Shaping a nanobody against a Pseudomonas ketopantoate reductase domain protein

A glutamate on a helix marks this site, its charged side chain meeting the nanobody's CDR2 loop. The target is a ketopantoate reductase C-terminal domain-containing protein from Pseudomonas, and the binder is a nanobody (VHH) of 121 residues. Every structure and binding effect here is predicted, and none is measured.

Target sequence: MTQDIAGSQRHPPSNFAKTPIDEMGLPPHLLNELQVQLDKIHTDATHEMLVHDLIYAKGLLRGLEVGKVLPTSQCLNLLELIENAYVNRDAQLRHGTV

Starting nanobody: QVQLVESGGGLVQAGGSLRLSCAASGFTSRHQQMWWYRQAPGKEREWVAAIFSVSDYPWYADSVKGRFTISRDNAKNTVYLQMNSLKPEDTAVYYCNVRVPRSVTDTDNYWGQGTQVTVSA

Modelled complex:
């Protein structure tokens, strides 16, 4: 099975250290869902959509944390990835460089 | 208790460089997020750079990308902002901000006192 031609290759390896989400030992269906949420945040066209998608993603992580599906330290690692995506997209929208 | 001390501000001519420092003390969380913000007179405070402890991944606002570099020294629990090719529009009070998440939905937020950067033409 050959894959990884899509968005999973969008991380530039030389200029940015990335926490590899696929190395966190997440169950495949959680990994897929979290990647979908990151992709939504990365492509949001308005600040209102961006805030909505940030809140949704944090709600998902909170559910995983409260339900003890993941330990809190791992949920905080994932929170960092989501907030990184938010910060990057917010900067793009404020400068009109969508 | 958490304390943040900024230093390194001053007056510099356009095209010059400054290095800001923010020394943090009083916490031990590995999930801290360190940010630099600035506020020019009469404008809203805006972020310019961030570095997150877990990923060590730097982020920049488009207005400073390629000119500013954020870095950290883990041994000193200090974050730096190297500002090169400074322009008069970079004139502002620069603030260090540290965010310390305790859970997904509960984050402590700390601010330094600010350091003035003035770039003359």
């Amino acid at each position: 099975m050959t894959q990884d031609i899509a968005g999973s290759q969008r991380h530039p390896p030389s200029n940015f250290a990335k926490t590899p989400i696929d190395e966190m030992g997440l169950p495949p269906h959680l990994l897929n869902e979290l990647q979908v949420q990151l992709d939504k945040i990365h492509t949001d066209a308005t600040h209102e959509m961006l805030v909505h998608d940030l809140i949704y993603a944090k709600g998902l992580l909170r559910g995983l944390e409260v339900g003890k599906v993941l330990p809190t330290s791992q949920c905080l690692n994932l929170l960092e990835l989501i907030e990184n995506a938010y910060v990057n997209r917010d900067a793009q929208l404020r400068h009109g460089t969508v | 208790q958490v304390q943040l001390v900024e230093s390194g501000g001053g007056l510099v001519q356009a095209g010059g460089s400054l290095r800001l420092s923010c020394a943090a003390s009083g916490f031990t969380s590995r999930h801290q997020q360190m940010w630099w913000y600035r506020q020019a007179p009469g404008k809203e405070r805006e972020w310019v750079a961030a570095i997150f402890s877990v990923s060590d991944y730097p982020w920049y606002a488009d207005s400073v990308k390629g000119r500013f570099t954020i870095s950290r020294d883990n041994a000193k629990n200090t974050v730096y902002l190297q500002m090169n090719s400074l322009k008069p529009e970079d004139t502002a009070v620069y603030y260090c901000n540290v965010r310390v998440p305790r859970s997904v939905t509960d984050t402590d937020n700390y601010w330094g006192q600010g350091t003035q950067v003035t770039v003359s033409a």

Numbering runs sequentially along each chain and follows no antibody scheme. The glutamate is target E80. At the start, the binder's F52, V54 and S55 gather around it, while V104 in CDR3 lies against target K58, L61, R62, E65 and C75. All swaps are in the binder, and each candidate is compared with the working design, the best so far.

Q: How is the favourability of binding affected by W59L?

A: It is predicted to go up. In CDR2, W59 rests on target N88, whereas L59 rests on target N84. The binder shifts, and its V54 gains contact with target N77. The smaller side chain may let the loop settle more comfortably along the helix. W59L enters the working design.

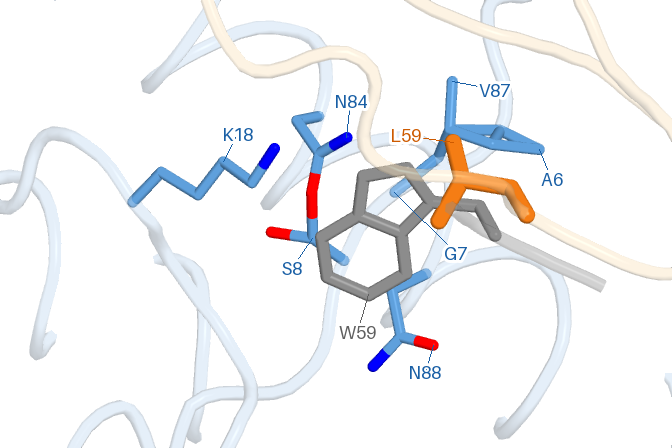
W59L near target N84, V87 and N88, with the old side chain gray, the new one orange and target residues blue. Each close-up shows one of several predicted models, with close polar atoms joined by dashes; a bond that most other predictions lack is treated as absent in the text.

Q: After Y57L and V104F, how well does this binder bind?

A: Much less well, by prediction, and no reliable pose emerges. Y57 in CDR2 had leaned on target F16, and V104 had nestled among target K58, L61, R62, E65 and C75. A phenyl ring may be too bulky for that spot, but either swap could be responsible. Both are dropped.

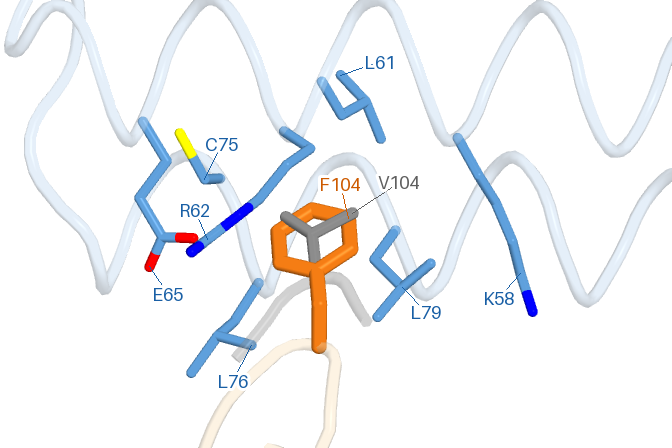
V104F with target K58, L61, R62, E65 and C75.

Q: If L59W and R99I were the only differences from the working design, would binding remain the same?

A: No, it is expected to decrease sharply, with no dependable placement on the target. L59 had touched target N84, and R99 in CDR3 had touched target I5. Restoring tryptophan undoes the earlier gain, but the starting design has a pose with W59, so R99I probably adds to the damage. Neither is kept.

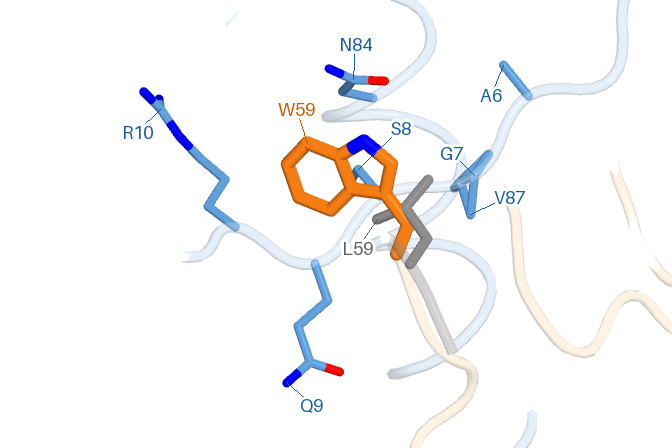
L59W with target N84, V87 and A6 through R10.

Q: Is the interaction likely to be reinforced by D56R and Y57F?

A: Yes, it is predicted to be reinforced. CDR2 position 56 makes no lasting target contact as either residue. Y57 had lain on target F16, while F57 only grazes target P20 and N84 in a shifted pose. Arginine might suit the acidic neighbourhood of target E80, but the contacts do not explain the gain or divide the credit. Both swaps join the working design.

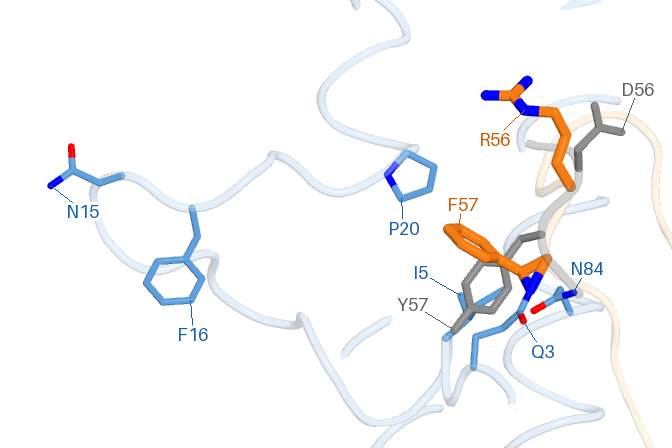
Y57F and D56R with target N15, F16, P20 and N84.

Q: Is F52Y likely to hurt the interaction?

A: Yes, it is predicted to hurt badly. F52 in CDR2 lies against target E80, E83 and N84, and with tyrosine the complex cannot be placed reliably. The only addition is a hydroxyl, which suggests that the ring tip has little spare room or no suitable hydrogen-bond partner. F52 stays.

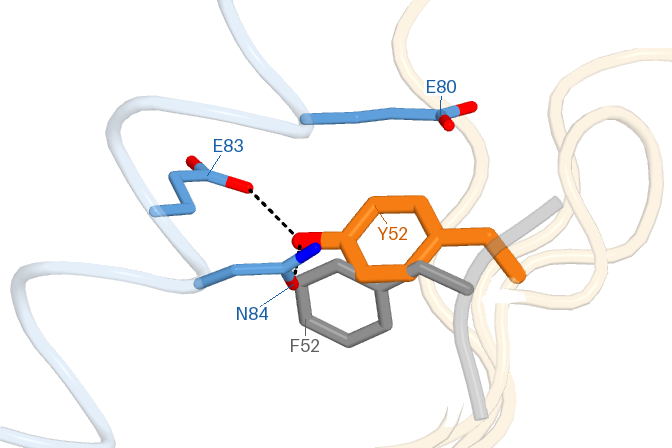
F52Y with target E80, E83 and N84.

Q: What do V54R and V104E do to the favourability of binding?

A: It goes down in the prediction. V54 had packed against target N77 and E80, and V104 against the patch around target L61. The binder now sits differently, with R54 hydrogen-bonding to target Y86 and E104 to target H42. Charges are costly to bury where valines fit, which may explain the move, though the two effects cannot be separated. Both valines stay.

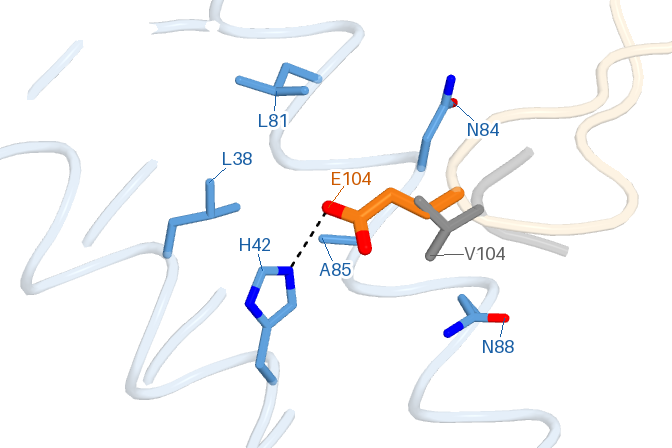
V104E with target H42, A85 and N88, the old binder laid onto the new pose.

Q: After P101W, S103M and T105E, how well does this binder bind?

A: Far less well is the prediction, and the pose becomes uncertain. In CDR3, P101 had rested on target L79 and T105 on target R62, while S103 only brushed the surface. All three replacements are larger, and losing proline may also loosen the loop. No single swap can be blamed, and none is kept.

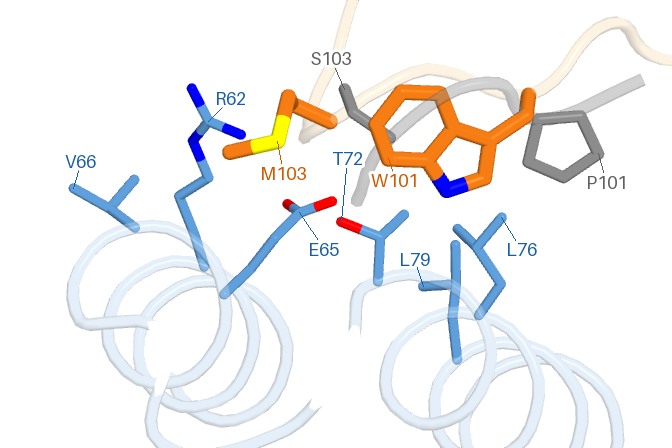
P101W and S103M with target R62, E65, L76 and L79, the variant laid onto the earlier pose.

Q: With S103V as the only difference, would binding remain the same?

A: No, the computed binding falls steeply, leaving no trustworthy pose. S103 makes only glancing contact with target R62, E65, L76 and L79, so lost contacts explain little. A small polar residue may allow a CDR3 shape that branched valine does not. Serine stays.

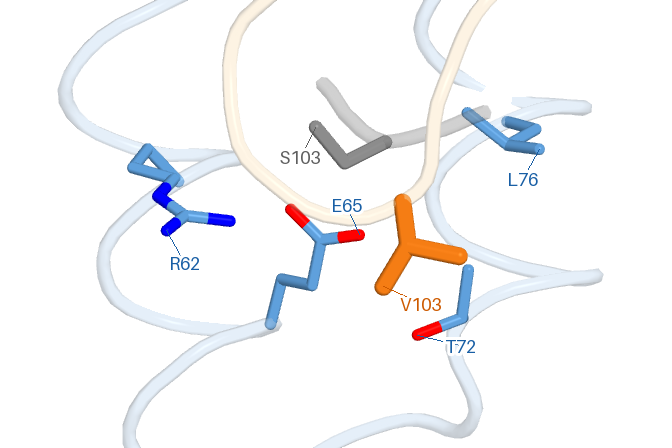
S103V with target R62, E65, T72 and L76, the variant laid onto the earlier pose.

Q: Are P58A, L59W and R99K likely to reinforce the interaction?

A: No, they are predicted to undermine it greatly. A58, unlike the proline, reaches target Q9 and R10. W59 keeps leucine's contacts with target N84, V87 and N88, adding target P12 and a hydrogen bond to target N84. Position 99 has no steady contact either way. As the pose shifts, S53 loses its backbone hydrogen bond to target E80 and V54 leaves target N77. The new contacts seem a poor trade, and the candidate is set aside.

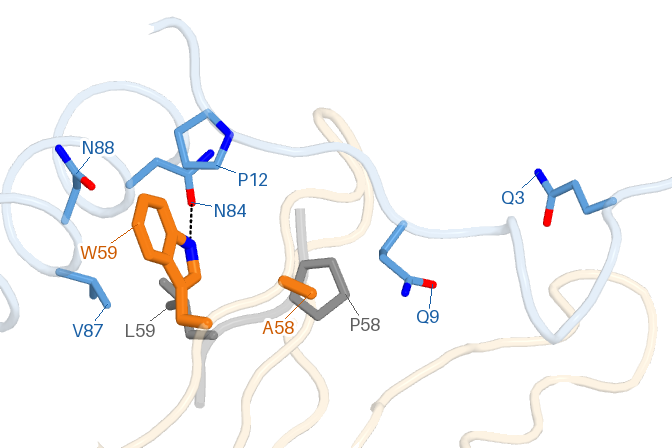
L59W and P58A with target Q9, P12, N84, V87 and N88.

Q: Is L59W on its own likely to hurt the interaction?

A: Yes, a severe loss is predicted. L59 lies along target N84, V87 and N88, and tryptophan yields no convincing pose. Tryptophan can be accommodated in other designs, so a simple clash is an incomplete explanation, but leucine appears to seat CDR2 better. L59 remains.

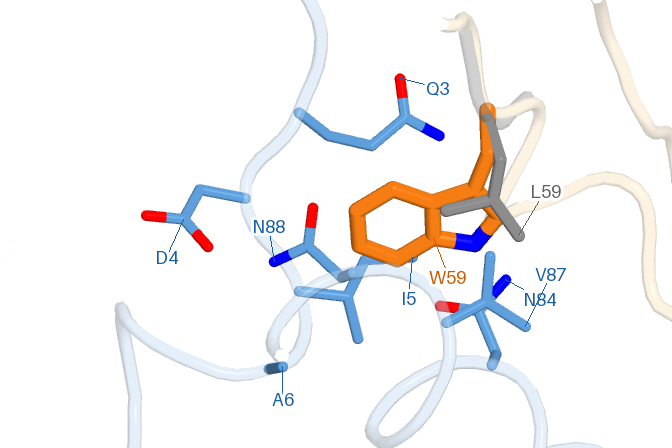
L59W with target N84, V87 and N88, the variant laid onto the earlier pose.

Q: How is the favourability of binding affected by F57S, P58T and L59W?

A: It is predicted to go down a long way, and the binder finds no secure position. F57 had skimmed target P20 and N84, and P58 had no regular contact. L59W alone already produces such a loss, so this says little about the other two swaps beyond their failure to rescue it. All are dropped.

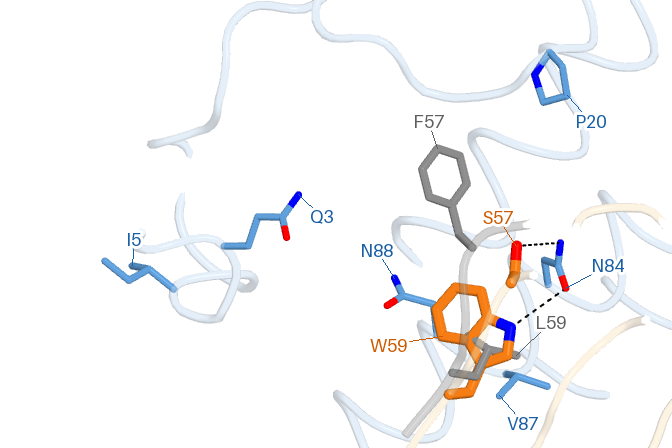
L59W and F57S with target P20, N84, V87 and N88.

Q: After F52Y, R102L and V104T, how well does this binder bind?

A: Probably much less well, with no reliable modelled pose. R102 in CDR3 had barely reached target T72 and L76, and threonine puts a hydroxyl where V104 packed against target L61. Since F52Y is enough to cause this outcome, the CDR3 swaps cannot be judged here. The working design is unchanged.

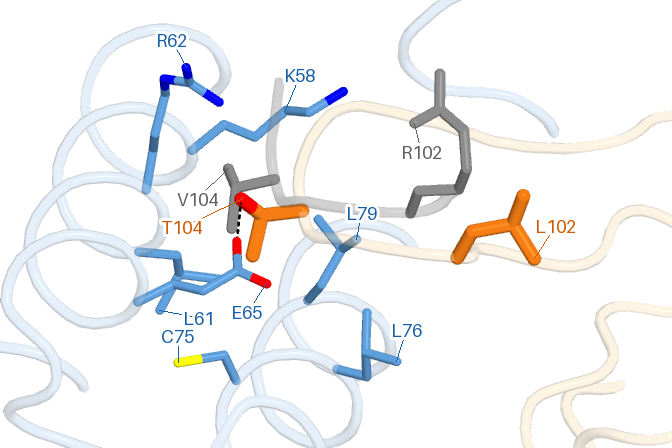
V104T and R102L with target K58, L61, R62, E65 and L76.

Q: If S53K were the only difference, would binding remain the same?

A: Yes, it is expected to stay about the same. S53 in CDR2 hydrogen-bonds to target E80 through both backbone and side chain, and K53 keeps only the backbone bond. That bond may be the more important one, and lysine forms no salt bridge despite its charge. With nothing gained, serine stays.

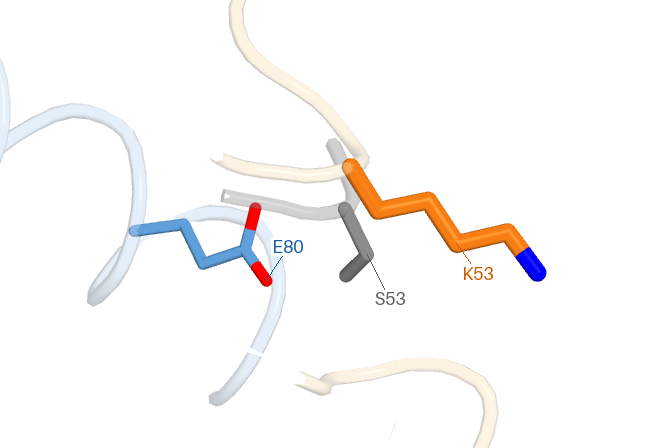
S53K with target E80.

Q: Is the interaction likely to be reinforced by S55G and P58R?

A: No, it is predicted to weaken. Glycine gives up S55's packing and hydrogen bond with target N84, and R58 merely grazes target I5 where proline had no steady contact. F57 gains target N84 and V104 gains target C75, but S53 and V54 lose their backbone bonds to target E80. Adding glycine and removing proline could both slacken CDR2. Neither swap is kept.

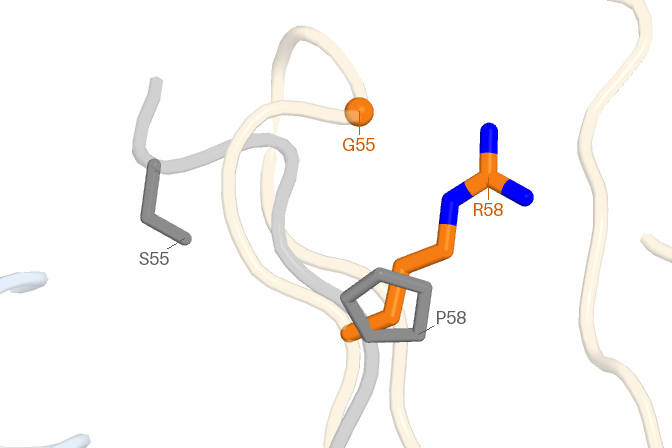
S55G and P58R, the old binder laid onto the new pose, with no target residue close enough to draw.

Q: Is L59F likely to hurt the interaction?

A: Yes, heavily, according to the prediction. The pose shifts, and F59 touches target P12 and N84 but gives up leucine's contacts with target V87 and N88. Together with the tryptophan results, this suggests that an aliphatic side chain suits the position better than a flat ring. L59 is retained.

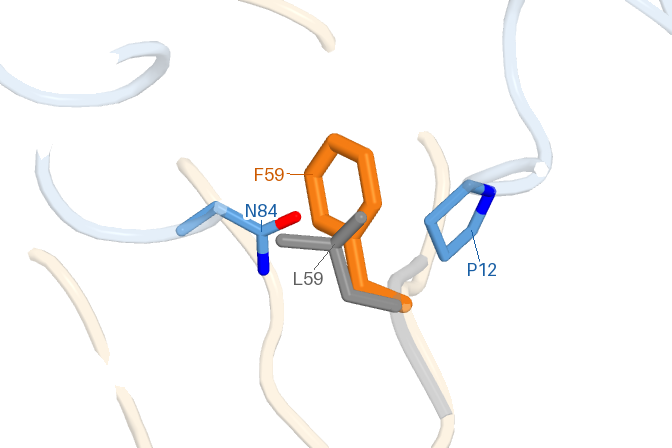
L59F with target P12 and N84, the old binder laid onto the new pose.

Q: What happens to the favourability of binding with H31V, W35R and V54Y?

A: It is predicted to go up. In CDR1, V31 loses histidine's hydrogen bonds to target S73 and N77, and R35 trades tryptophan's packing on target V87 for a hydrogen bond to target N84. Y54 keeps valine's packing on target N77 and E80 and extends to target P20 and M24, nonpolar partners that suit a ring. The pose shifts, letting framework E44 form a salt bridge with target R94, while L59 leaves target V87 and N88. This candidate alone cannot assign credit, and all three swaps are carried forward.

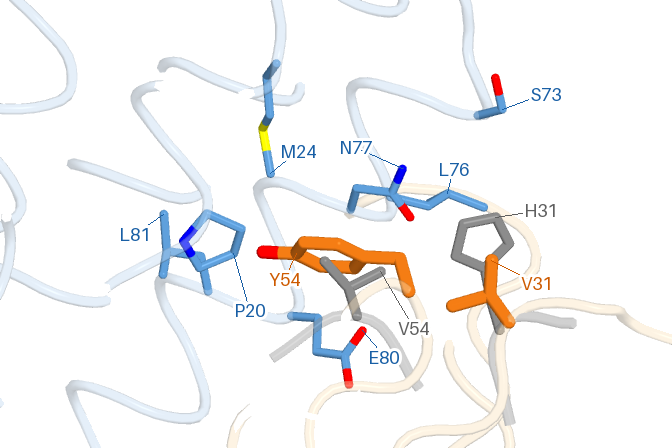
V54Y and H31V with target P20, M24, S73, L76, N77 and E80.

Q: After V31H and R35W, how well does this binder bind?

A: About as well as before, by prediction. H31 regains its bonds to target S73 and N77, and W35 returns to target V87, while the bond to target N84 and the salt bridge to target R94 disappear. This candidate differs from the previous working design only by V54Y, so the tyrosine probably accounts for that gain. V31 and R35 remain.

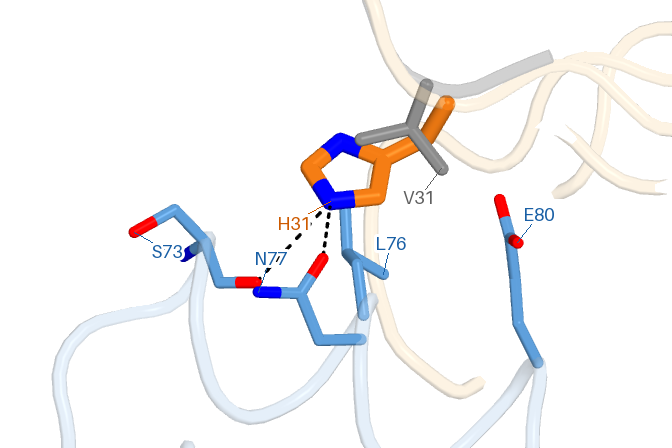
V31H with target S73, L76, N77 and E80.

Q: If I51V and F52L were the only differences, would binding remain the same?

A: No, it is predicted to decrease. CDR2 position 51 just brushes target E80 with either residue. L52 keeps phenylalanine's contacts with target E80 and L81, but exchanges target N84 for target P20. Leucine may cover the helix less well than the ring, although I51V could contribute. Both swaps are dropped.

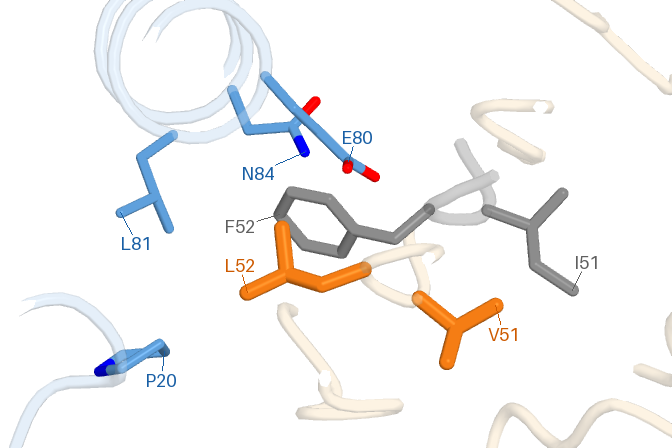
F52L and I51V with target P20, E80, L81 and N84.

The best design overall carries H31V, W35R, V54Y, D56R, Y57F and W59L. It is predicted to bind far better than the start, with moderate confidence in the modelled interface.

Final nanobody: QVQLVESGGGLVQAGGSLRLSCAASGFTSRVQQMRWYRQAPGKEREWVAAIFSYSRFPLYADSVKGRFTISRDNAKNTVYLQMNSLKPEDTAVYYCNVRVPRSVTDTDNYWGQGTQVTVSA

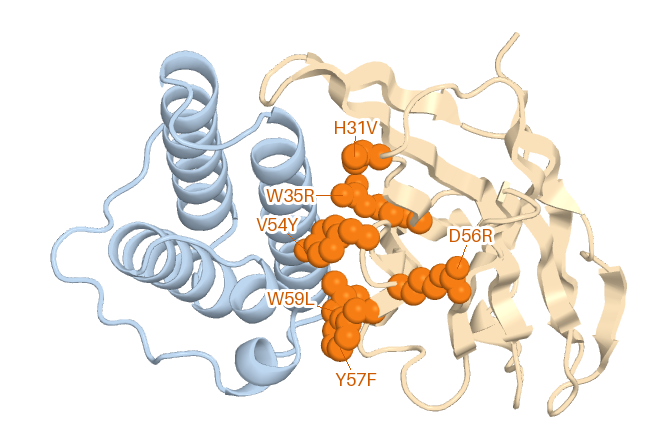
The final complex, with the target pale blue, the binder pale orange and side chains that differ from the start as orange spheres.

The predictions favor a binder that seats CDR2 on the target helix carrying E80 and N84. That means phenylalanine at binder position 52, a backbone hydrogen bond from position 53 to target E80, tyrosine at 54 reaching target P20 and M24, and leucine at 59. R56 and F57 help as a pair, while positions 31, 35 and 53 allow some variety. In the final model, the binder's Q33 and R99 engage target E83, and its framework W47 covers target V87, N88 and A91.

In CDR3, the predictions favor keeping serine at 103 and valine at 104 beside target L61, R62 and E65, although position 104 is never changed alone. They argue most clearly against tyrosine at 52, tryptophan or phenylalanine at 59, and valine at 103. On the weaker evidence of combined swaps, they also discourage charges at 54 and 104, bulkier CDR3 residues and replacing P58.